# Side-chain requirements of a minibinder against the peptidase HycI

A protein surface that mixes hydrocarbon with charge sets a binder two tasks at once: it must cover the nonpolar groups, and it must compensate any polar groups that it deprives of water. The site considered here, on the hydrogenase maturation peptidase HycI from Candidatus Methanomethylicaceae, is such a surface. It is largely helical, with leucines and valines lying among acidic, basic and neutral polar side chains.

The target sequence is: MLFEESLTEFLKGCNRLLIVGVGNRMRGDDAAGCSVARILRSRLKGKSNVLVIDCGGVPENFTLEMKRFQPSHILFIDAVEMGLKPGEARLVEGDELTGRSLSTHKQSLKLLFSVLKEGIPGVKIRLLGIQPKTIDFGARISYQVRAGVRAVADGITKSLGG

The starting design is a helical minibinder of 68 residues: MTREQKIRLLRALIPLYGHAAEILGRQRRAFERSRDRGMRRALRRAIRAKEQLLRRLAGEIRDLAAEI

Predicted complex (target, then binder):
Amino acid sequence: MLFEESLTEFLKGCNRLLIVGVGNRMRGDDAAGCSVARILRSRLKGKSNVLVIDCGGVPENFTLEMKRFQPSHILFIDAVEMGLKPGEARLVEGDELTGRSLSTHKQSLKLLFSVLKEGIPGVKIRLLGIQPKTIDFGARISYQVRAGVRAVADGITKSLGG
Amino acid sequence: MTREQKIRLLRALIPLYGHAAEILGRQRRAFERSRDRGMRRALRRAIRAKEQLLRRLAGEIRDLAAEI
């Protein structure tokens, strides 16, 4: 996937990586970020320079844990409407979070990034977006997004030498 | 932290608090309108989590402002 090149570039010079899964498990493909985090927590167990947090829908509740880890890099993973095929992934530039098509969820992340940048000086933060098909309440994660979740988890694992 | 760093952090926390409060309001209205038991339970959990977040953020804002 094309996101792997961007991910490799983002991770240049990375000493301590924090991976944050965000999403609402009750709303179909909005669970994508949490699903990736669940996989990666298992795969990356034992890597002391990597921390994976499954924040659910309230990443703001984890800022103390994020600060205590002292990351050089934070990678947020979330479902993002980007006009791609369902399940496709892309690193989202920070200025792209100002678009009107972004959900209230993305506005929350923009504000949280501001708090984290002030609280962890020098930290680099990027969002890895996974294109959803449906986020209806009660829906299951779609086949396409489930495949995207696996591809993202695989790509991140590969980038970390695993 | 310097006084200037504290002020910048405070300025970042206040909009985060305000946005969380807006979301809580939407969740409460959705709960009052919902008739589905599963959705009502999910909204109640979300409301409680957001209420806890707002209390924590208010405390952080208050503590930081007192240090300035």
């Amino acid at each position: 996937m094309l996101f792997e090149e961007s991910l490799t570039e983002f991770l240049k010079g990375c000493n301590r990586l924090l991976i944050v899964g965000v999403g609402n498990r009750m709303r179909g493909d909005d669970a994508a970020g949490c699903s990736v985090a669940r996989i990666l927590r298992s795969r990356l167990k034992g890597k002391s320079n990597v921390l994976v947090i499954d924040c659910g829908g309230v990443p703001e509740n984890f800022t103390l844990e994020m600060k205590r880890f002292q990351p050089s890099h934070i990678l947020f993973i979330d479902a993002v409407e980007m006009g791609l095929k369902p399940g496709e992934a892309r690193l989202v530039e920070g200025d792209e979070l100002t678009g009107r098509s972004l959900s209230t969820h993305k506005q929350s992340l923009k504000l949280l990034f501001s708090v984290l940048k002030e609280g962890i000086p020098g930290v680099k933060i990027r969002l890895l977006g996974i294109q959803p098909k449906t986020i209806d309440f009660g829906a299951r994660i779609s086949y396409q997004v489930r495949a995207g979740v696996r591809a993202v988890a695989d790509g991140i694992t590969k980038s970390l030498g695993g | 932290m310097t006084r200037e760093q504290k002020i910048r952090l405070l300025r970042a926390l206040i909009p985060l608090y305000g946005h969380a409060a807006e979301i809580l309001g939407r969740q409460r209205r959705a709960f009052e309108r919902s008739r589905d038991r599963g959705m009502r339970r999910a909204l109640r959990r979300a409301i409680r989590a957001k209420e806890q977040l707002l209390r924590r953020l208010a405390g952080e804002i208050r503590d930081l402002a007192a240090e300035i």

All structures and binding effects described here are computed predictions, and none is an experimental finding. Each trial alters the reference, meaning the best design so far, and is judged against it. Substitutions are always in the binder, and target residues are identified as such.

## 1. A20E

In the presence of A20E, predicted binding to the target is diminished. A20, in the first helix, has no stable contact with the target, and the glutamate variant cannot be placed reliably. The contacts therefore do not explain the loss, although a larger, charged side chain may be hard to accommodate here. Alanine is retained.

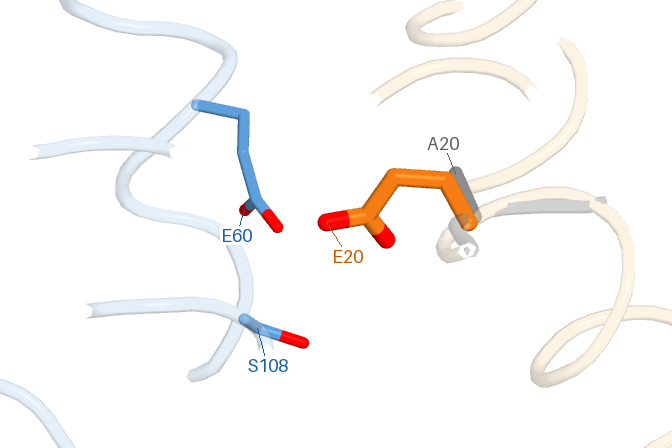
A20E is overlaid on the earlier pose, with the old side chain in gray, the new one in orange, and target E60 and S108 in blue. Only one of the repeated predictions is pictured each time, with dashes for its possible hydrogen bonds; only those that persist from model to model count as bonds in the text.

## 2. R56Y

With R56Y, the binder is expected to bind less tightly. R56, in the second helix, forms hydrogen bonds to target T63 and to the backbone of target E60, whereas the variant has no dependable bound arrangement. A rigid aromatic ring may fit this polar spot poorly, and the substitution is discarded.

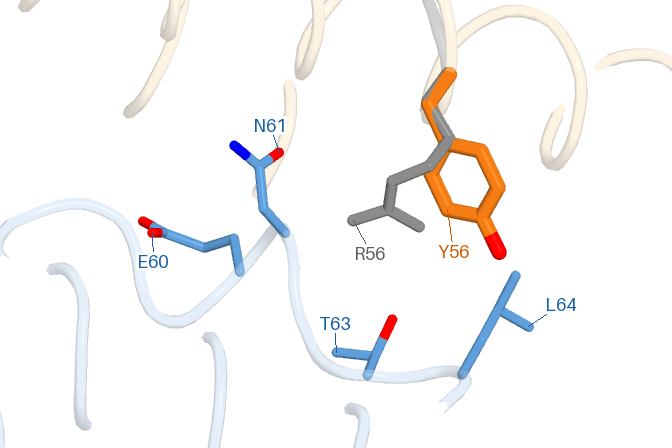
R56Y is overlaid on the earlier pose beside target E60, N61, T63 and L64.

## 3. L16V

Predicted binding by the L16V variant falls far behind that of the reference. L16, in the first helix, rests against the nonpolar target residues L111 and V115; with valine, the binder's placement becomes uncertain. Valine is shorter and branches next to the backbone, so it probably cannot reach the same surface. Leucine stays.

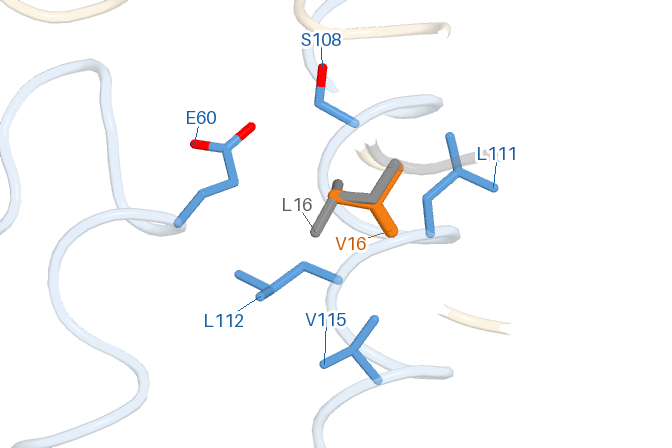
L16V is superimposed on the earlier pose among target E60, S108, L111, L112 and V115.

## 4. M39W

The M39W variant is predicted to bind about as tightly as the reference. Methionine and tryptophan at this second-helix position both lie against target F137. The larger ring apparently adds little to an existing hydrophobic contact, and it is not adopted.

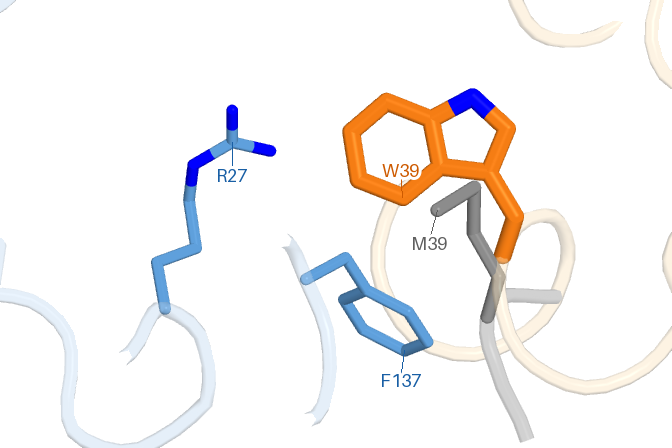
M39W is shown with target R27 and F137.

## 5. R8Y

In the presence of R8Y, modelled binding is weaker. R8, in the first helix, lies along target E118 and forms a salt bridge with it. Tyrosine keeps no consistent contact, and the binder adopts a different pose. The charge pair plausibly helps to position the helix, and arginine is kept.

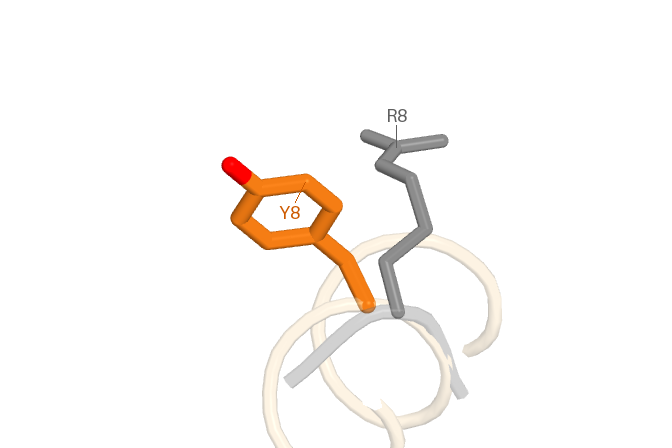
R8Y is shown with the old binder laid onto the new pose and no target residue near enough to draw.

## 6. L16I

With L16I, the binder is expected to hold the target less tightly. The contacts of leucine with target L111 and V115 disappear, and the binder sits differently, leaving isoleucine without a regular partner. Because the two side chains are isomers, shape appears to matter here beyond hydrophobicity alone. The reference is unchanged.

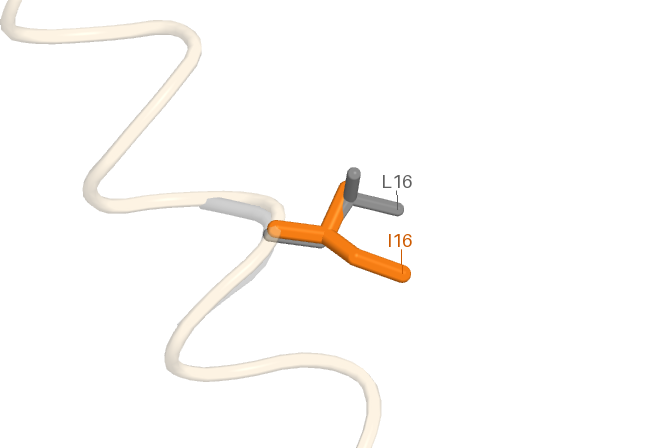
L16I is shown with the old binder superimposed on the new pose and no target residue in range.

## 7. R8H

Computed binding by the R8H variant trails that of the reference. The salt bridge to target E118 is lost, the pose changes, and histidine finds no lasting contact. Being short and mostly neutral, it probably shares tyrosine's inability to supply the charge pair. R8 again remains.

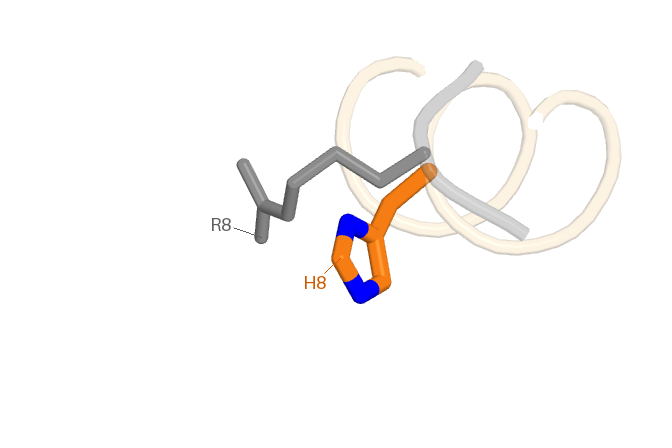
R8H is shown with the old binder laid onto the new pose, without nearby target residues.

## 8. R56Q

The R56Q variant is predicted to bind far less tightly than the reference and is set aside. No reliable complex emerges to show what replaces arginine's hydrogen bonds to target E60 and T63. The starting design may depend on those bonds, but the contacts do not explain why glutamine fares so poorly.

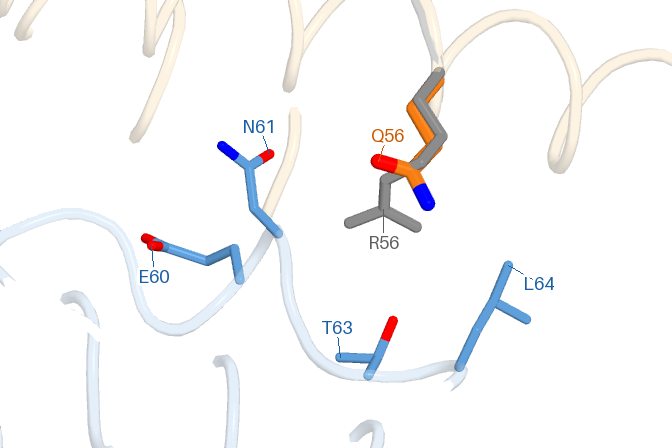
R56Q is overlaid on the earlier pose beside target E60, N61, T63 and L64.

## 9. P15A

In the presence of P15A, predicted binding is enhanced. Both proline and alanine only graze target L111, but elsewhere binder L9 gains contact with target V115, and binder R56 with target N61. Proline lacks the amide hydrogen needed for helical hydrogen bonding, so alanine may allow a more regular first helix that seats better. This variant becomes the reference.

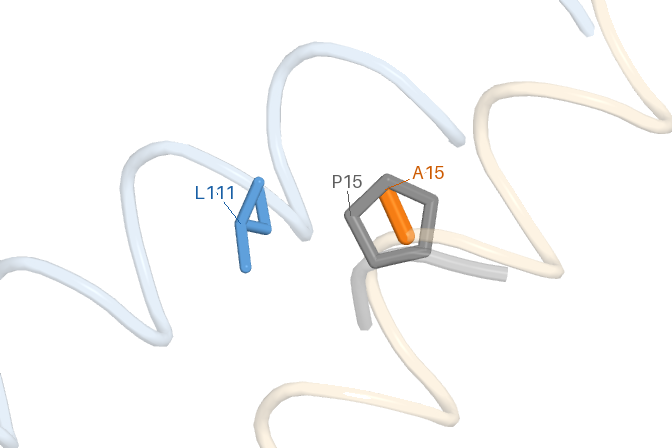
P15A is shown beside target L111.

## 10. H19Y and A49M

With H19Y and A49M together, the binder is expected to bind more tightly. In the first helix, Y19 covers target Q107, S108 and L111 as histidine does, though without the hydrogen bond to S108. In the second, M49 rests on target N61, where alanine only brushes target V58 and N61.

Binder K50 also gains packing and a salt bridge with target E60, and a hydrogen bond to target N61. Meanwhile, binder L16 leaves target E60, and binder M39 and A42 leave target F137. The new polar contacts may outweigh these losses, but this trial alone cannot credit either substitution. Both are carried forward.

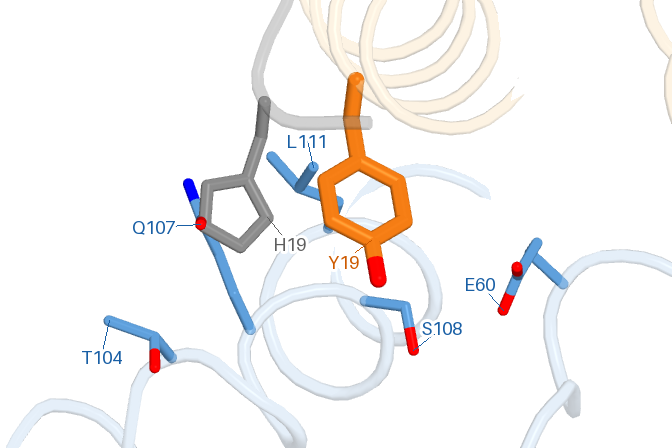
H19Y is shown with target E60, T104, Q107, S108 and L111.

## 11. Y19L and L53Y

Predicted binding by the variant carrying Y19L and L53Y falls far short of that of the reference. L19 still meets target S108 and L111 but no longer Q107. In the second helix, Y53 keeps leucine's contact with target E60, adds target N61, and forms hydrogen bonds to the target's T63 and E60 backbone.

However, binder L16, M49 and K50 lose their packing against target L111, N61 and E60, respectively. The added hydrogen bonds seem not to repay this wider disturbance, which could stem from either change. Neither is kept.

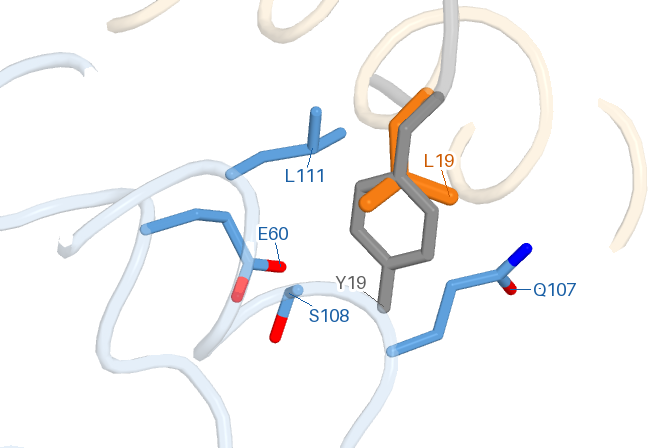
Y19L is shown with target E60, Q107, S108 and L111.

## 12. M49A

The M49A variant is computed to bind about as tightly as the reference. Restoring alanine reduces the contact with target N61 to a glancing one, at little apparent cost. Because this reversion leaves H19Y in place, it points to tyrosine as the main source of the gain in trial 10. The reference keeps M49.

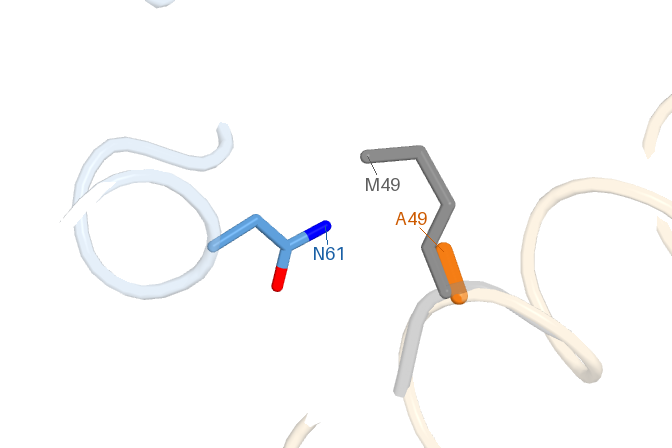
M49A is shown beside target N61.

## 13. Y19H and E60A

In the presence of Y19H and E60A, predicted binding is greatly diminished. H19 holds none of tyrosine's contacts with target Q107, S108 and L111. The binder's own E60, in the second helix, forms a salt bridge with target K67 that alanine cannot make. The pose shifts, and binder L9, M49 and K50 lose their packing against target G119, N61 and E60, respectively. Weakening both helices' attachments at once may explain the size of the loss, and the pair is rejected.

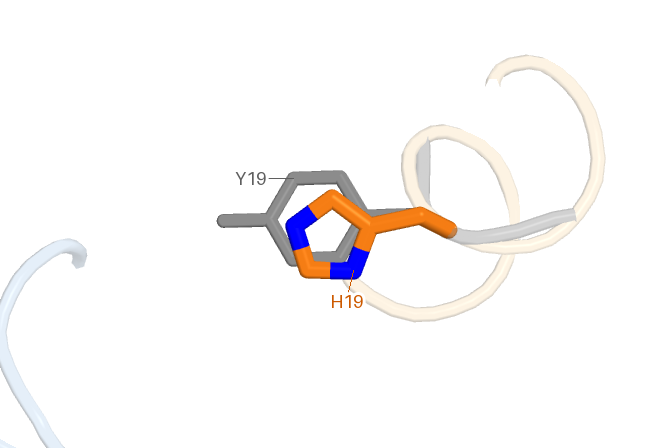
Y19H is shown with the old binder laid onto the new pose and no target residue close enough to include.

## 14. Q5R and L9E

With Q5R and L9E, both early in the first helix, the binder is expected to bind much less tightly. Whereas Q5 scarcely reaches target E118, R5 lies against target E118 and P121 and forms hydrogen bonds to the backbone of target K117 and E118. E9 gains a salt bridge with target K67 and stays against target E118, but lacks leucine's contact with target G119. Binder K50 also loses its packing against target E60.

Placing a carboxylate beside target E118 may cost more than the new bonds return, although the two effects are not separated. The reference stands.

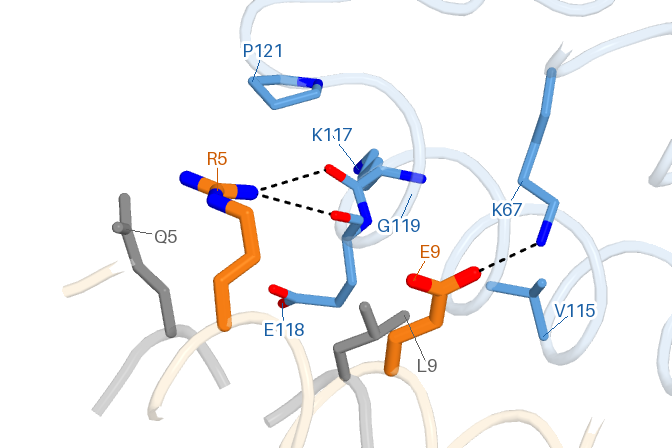
L9E and Q5R are shown with target K67, V115, K117, E118, G119 and P121.

## 15. L13F and K50T

Modelled binding by the variant with L13F and K50T is far below that of the reference. In the first helix, F13 extends leucine's contact with target V115 to target L64 and K67, while T50 gives up all of lysine's interactions with target E60 and N61.

Binder L16 gains contact with target T63, and binder E60 with target L64, but the latter loses its salt bridge to target K67. Binder R56 loses its hydrogen bond to target T63 and approaches the likewise positive target R68. Poorer charge pairing plausibly outweighs the extra packing, and neither substitution is retained.

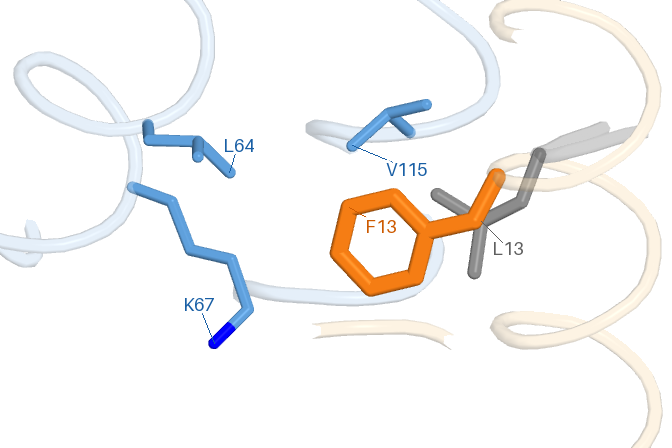
L13F is shown with target L64, K67 and V115.

## 16. Y19F and K50W

The variant combining Y19F and K50W is predicted to bind far less tightly than the reference. F19 preserves the contacts with target Q107, S108 and L111, whereas W50 trades lysine's bonds to target E60 and N61 for contact with target V58. Binder L16 regains target E60, and binder M39 and A42 regain target F137, while binder L9 and M49 part from target G119 and N61.

Loss of the lysine, shared with trial 15, is a likely cause, but a role for the tyrosine hydroxyl cannot be excluded. Both changes are dropped.

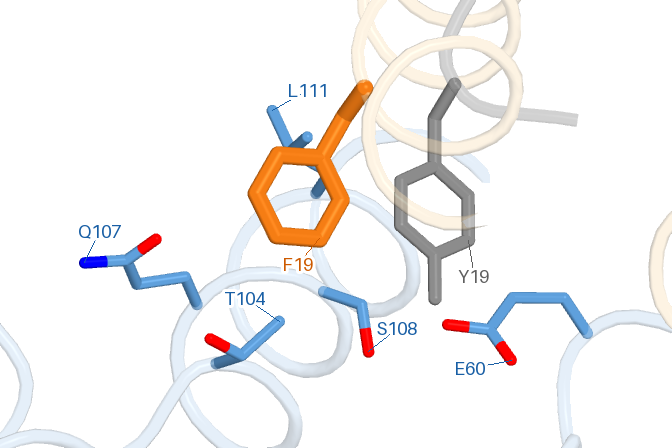
Y19F is shown with target E60, T104, Q107, S108 and L111.

## 17. L16P

In the presence of L16P, computed binding is sharply reduced. The binder takes another pose, in which proline replaces neither of leucine's contacts with target L111 and V115. It probably distorts the helix as well as removing a well-fitted side chain, and it is not adopted.

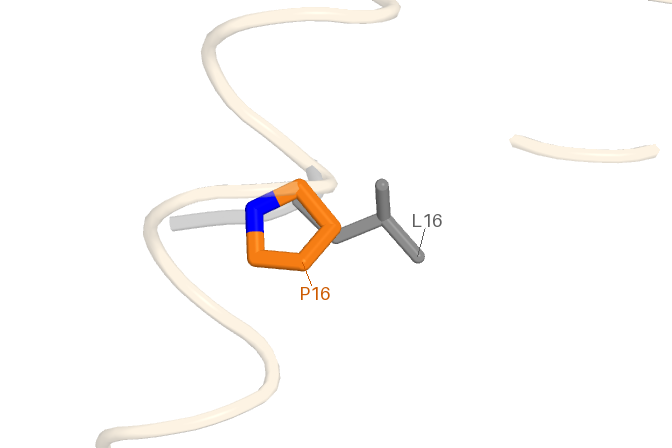
L16P is shown with the old binder superimposed on the new pose and no target residue nearby.

## 18. L16H

With L16H, the binder is expected to bind much less tightly, and its position on the target is uncertain. A flat, polar ring presumably suits target L111 and V115 poorly. Together with valine, isoleucine and proline, it suggests that this position needs both the shape and the nonpolar character of leucine, which is retained.

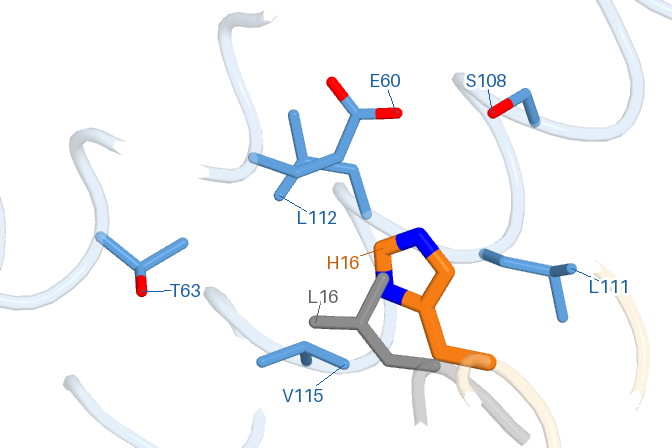
L16H is shown among target E60, T63, S108, L111, L112 and V115.

## 19. R56E

Predicted binding by the R56E variant surpasses that of the reference. Arginine forms a hydrogen bond to target T63 and lies against target L64, whereas glutamate only skims target L64 and R68. Elsewhere, binder L16 gains contact with target T63, and binder E60 with target L64.

A negative charge may suit the neighbourhood of target K67 and R68, an advantage that neutral tyrosine and glutamine lack. Those substitutions belong to the starting design, however, so the intervening changes may also make arginine dispensable. R56E is carried forward.

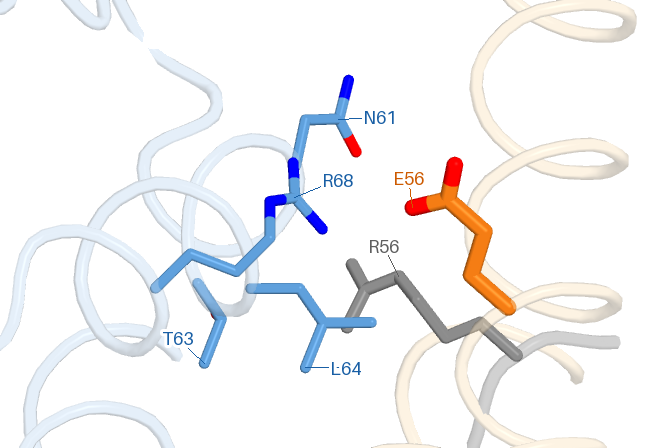
R56E is shown with target N61, T63, L64 and R68.

## The final design and what the target favors

The best design overall carries P15A, H19Y, A49M and R56E. It is predicted to bind far more tightly than the starting design, and its interface is modelled with confidence.

Its sequence is: MTREQKIRLLRALIALYGYAAEILGRQRRAFERSRDRGMRRALRRAIRMKEQLLRELAGEIRDLAAEI

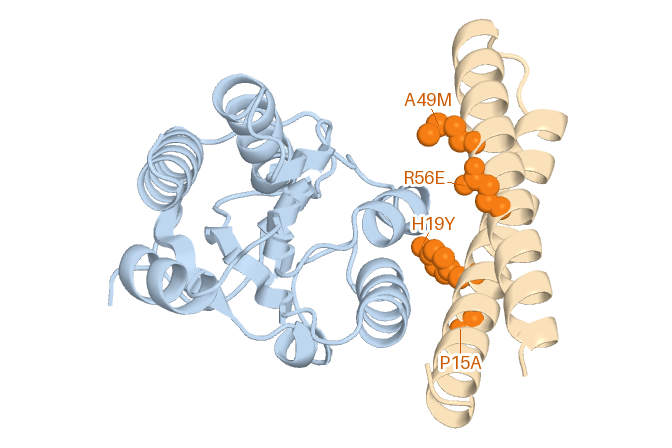
The final complex is shown with the target in pale blue, the binder in pale orange, and the side chains that differ from the start as orange spheres.

The predictions favor a first helix that presents a nonpolar face, made of L9, A12, L13 and L16, to the surface around target V115. Leucine is preferred at position 16 over every alternative tried. At one end of this face, binder R8 pairs with target E118; at the other, binder Y19 covers target E60, Q107, S108 and L111.

On the second helix, they favor complementary charge: K50 against target E60 and N61, binder E60 against target K67, and E56 near target R68. Support for binder K50 and E60 comes from their contacts and from paired substitutions only. Binder L53 and L57 add packing against target E60 and L64, respectively, while positions 39 and 49 appear indifferent to the exchanges tried.

The predictions disfavor proline at binder positions 15 and 16, glutamate at 20, and the neutral replacements tried at 8 and 56. They also weigh against gaining local contacts at the expense of the packing and charge pairs already present across the interface.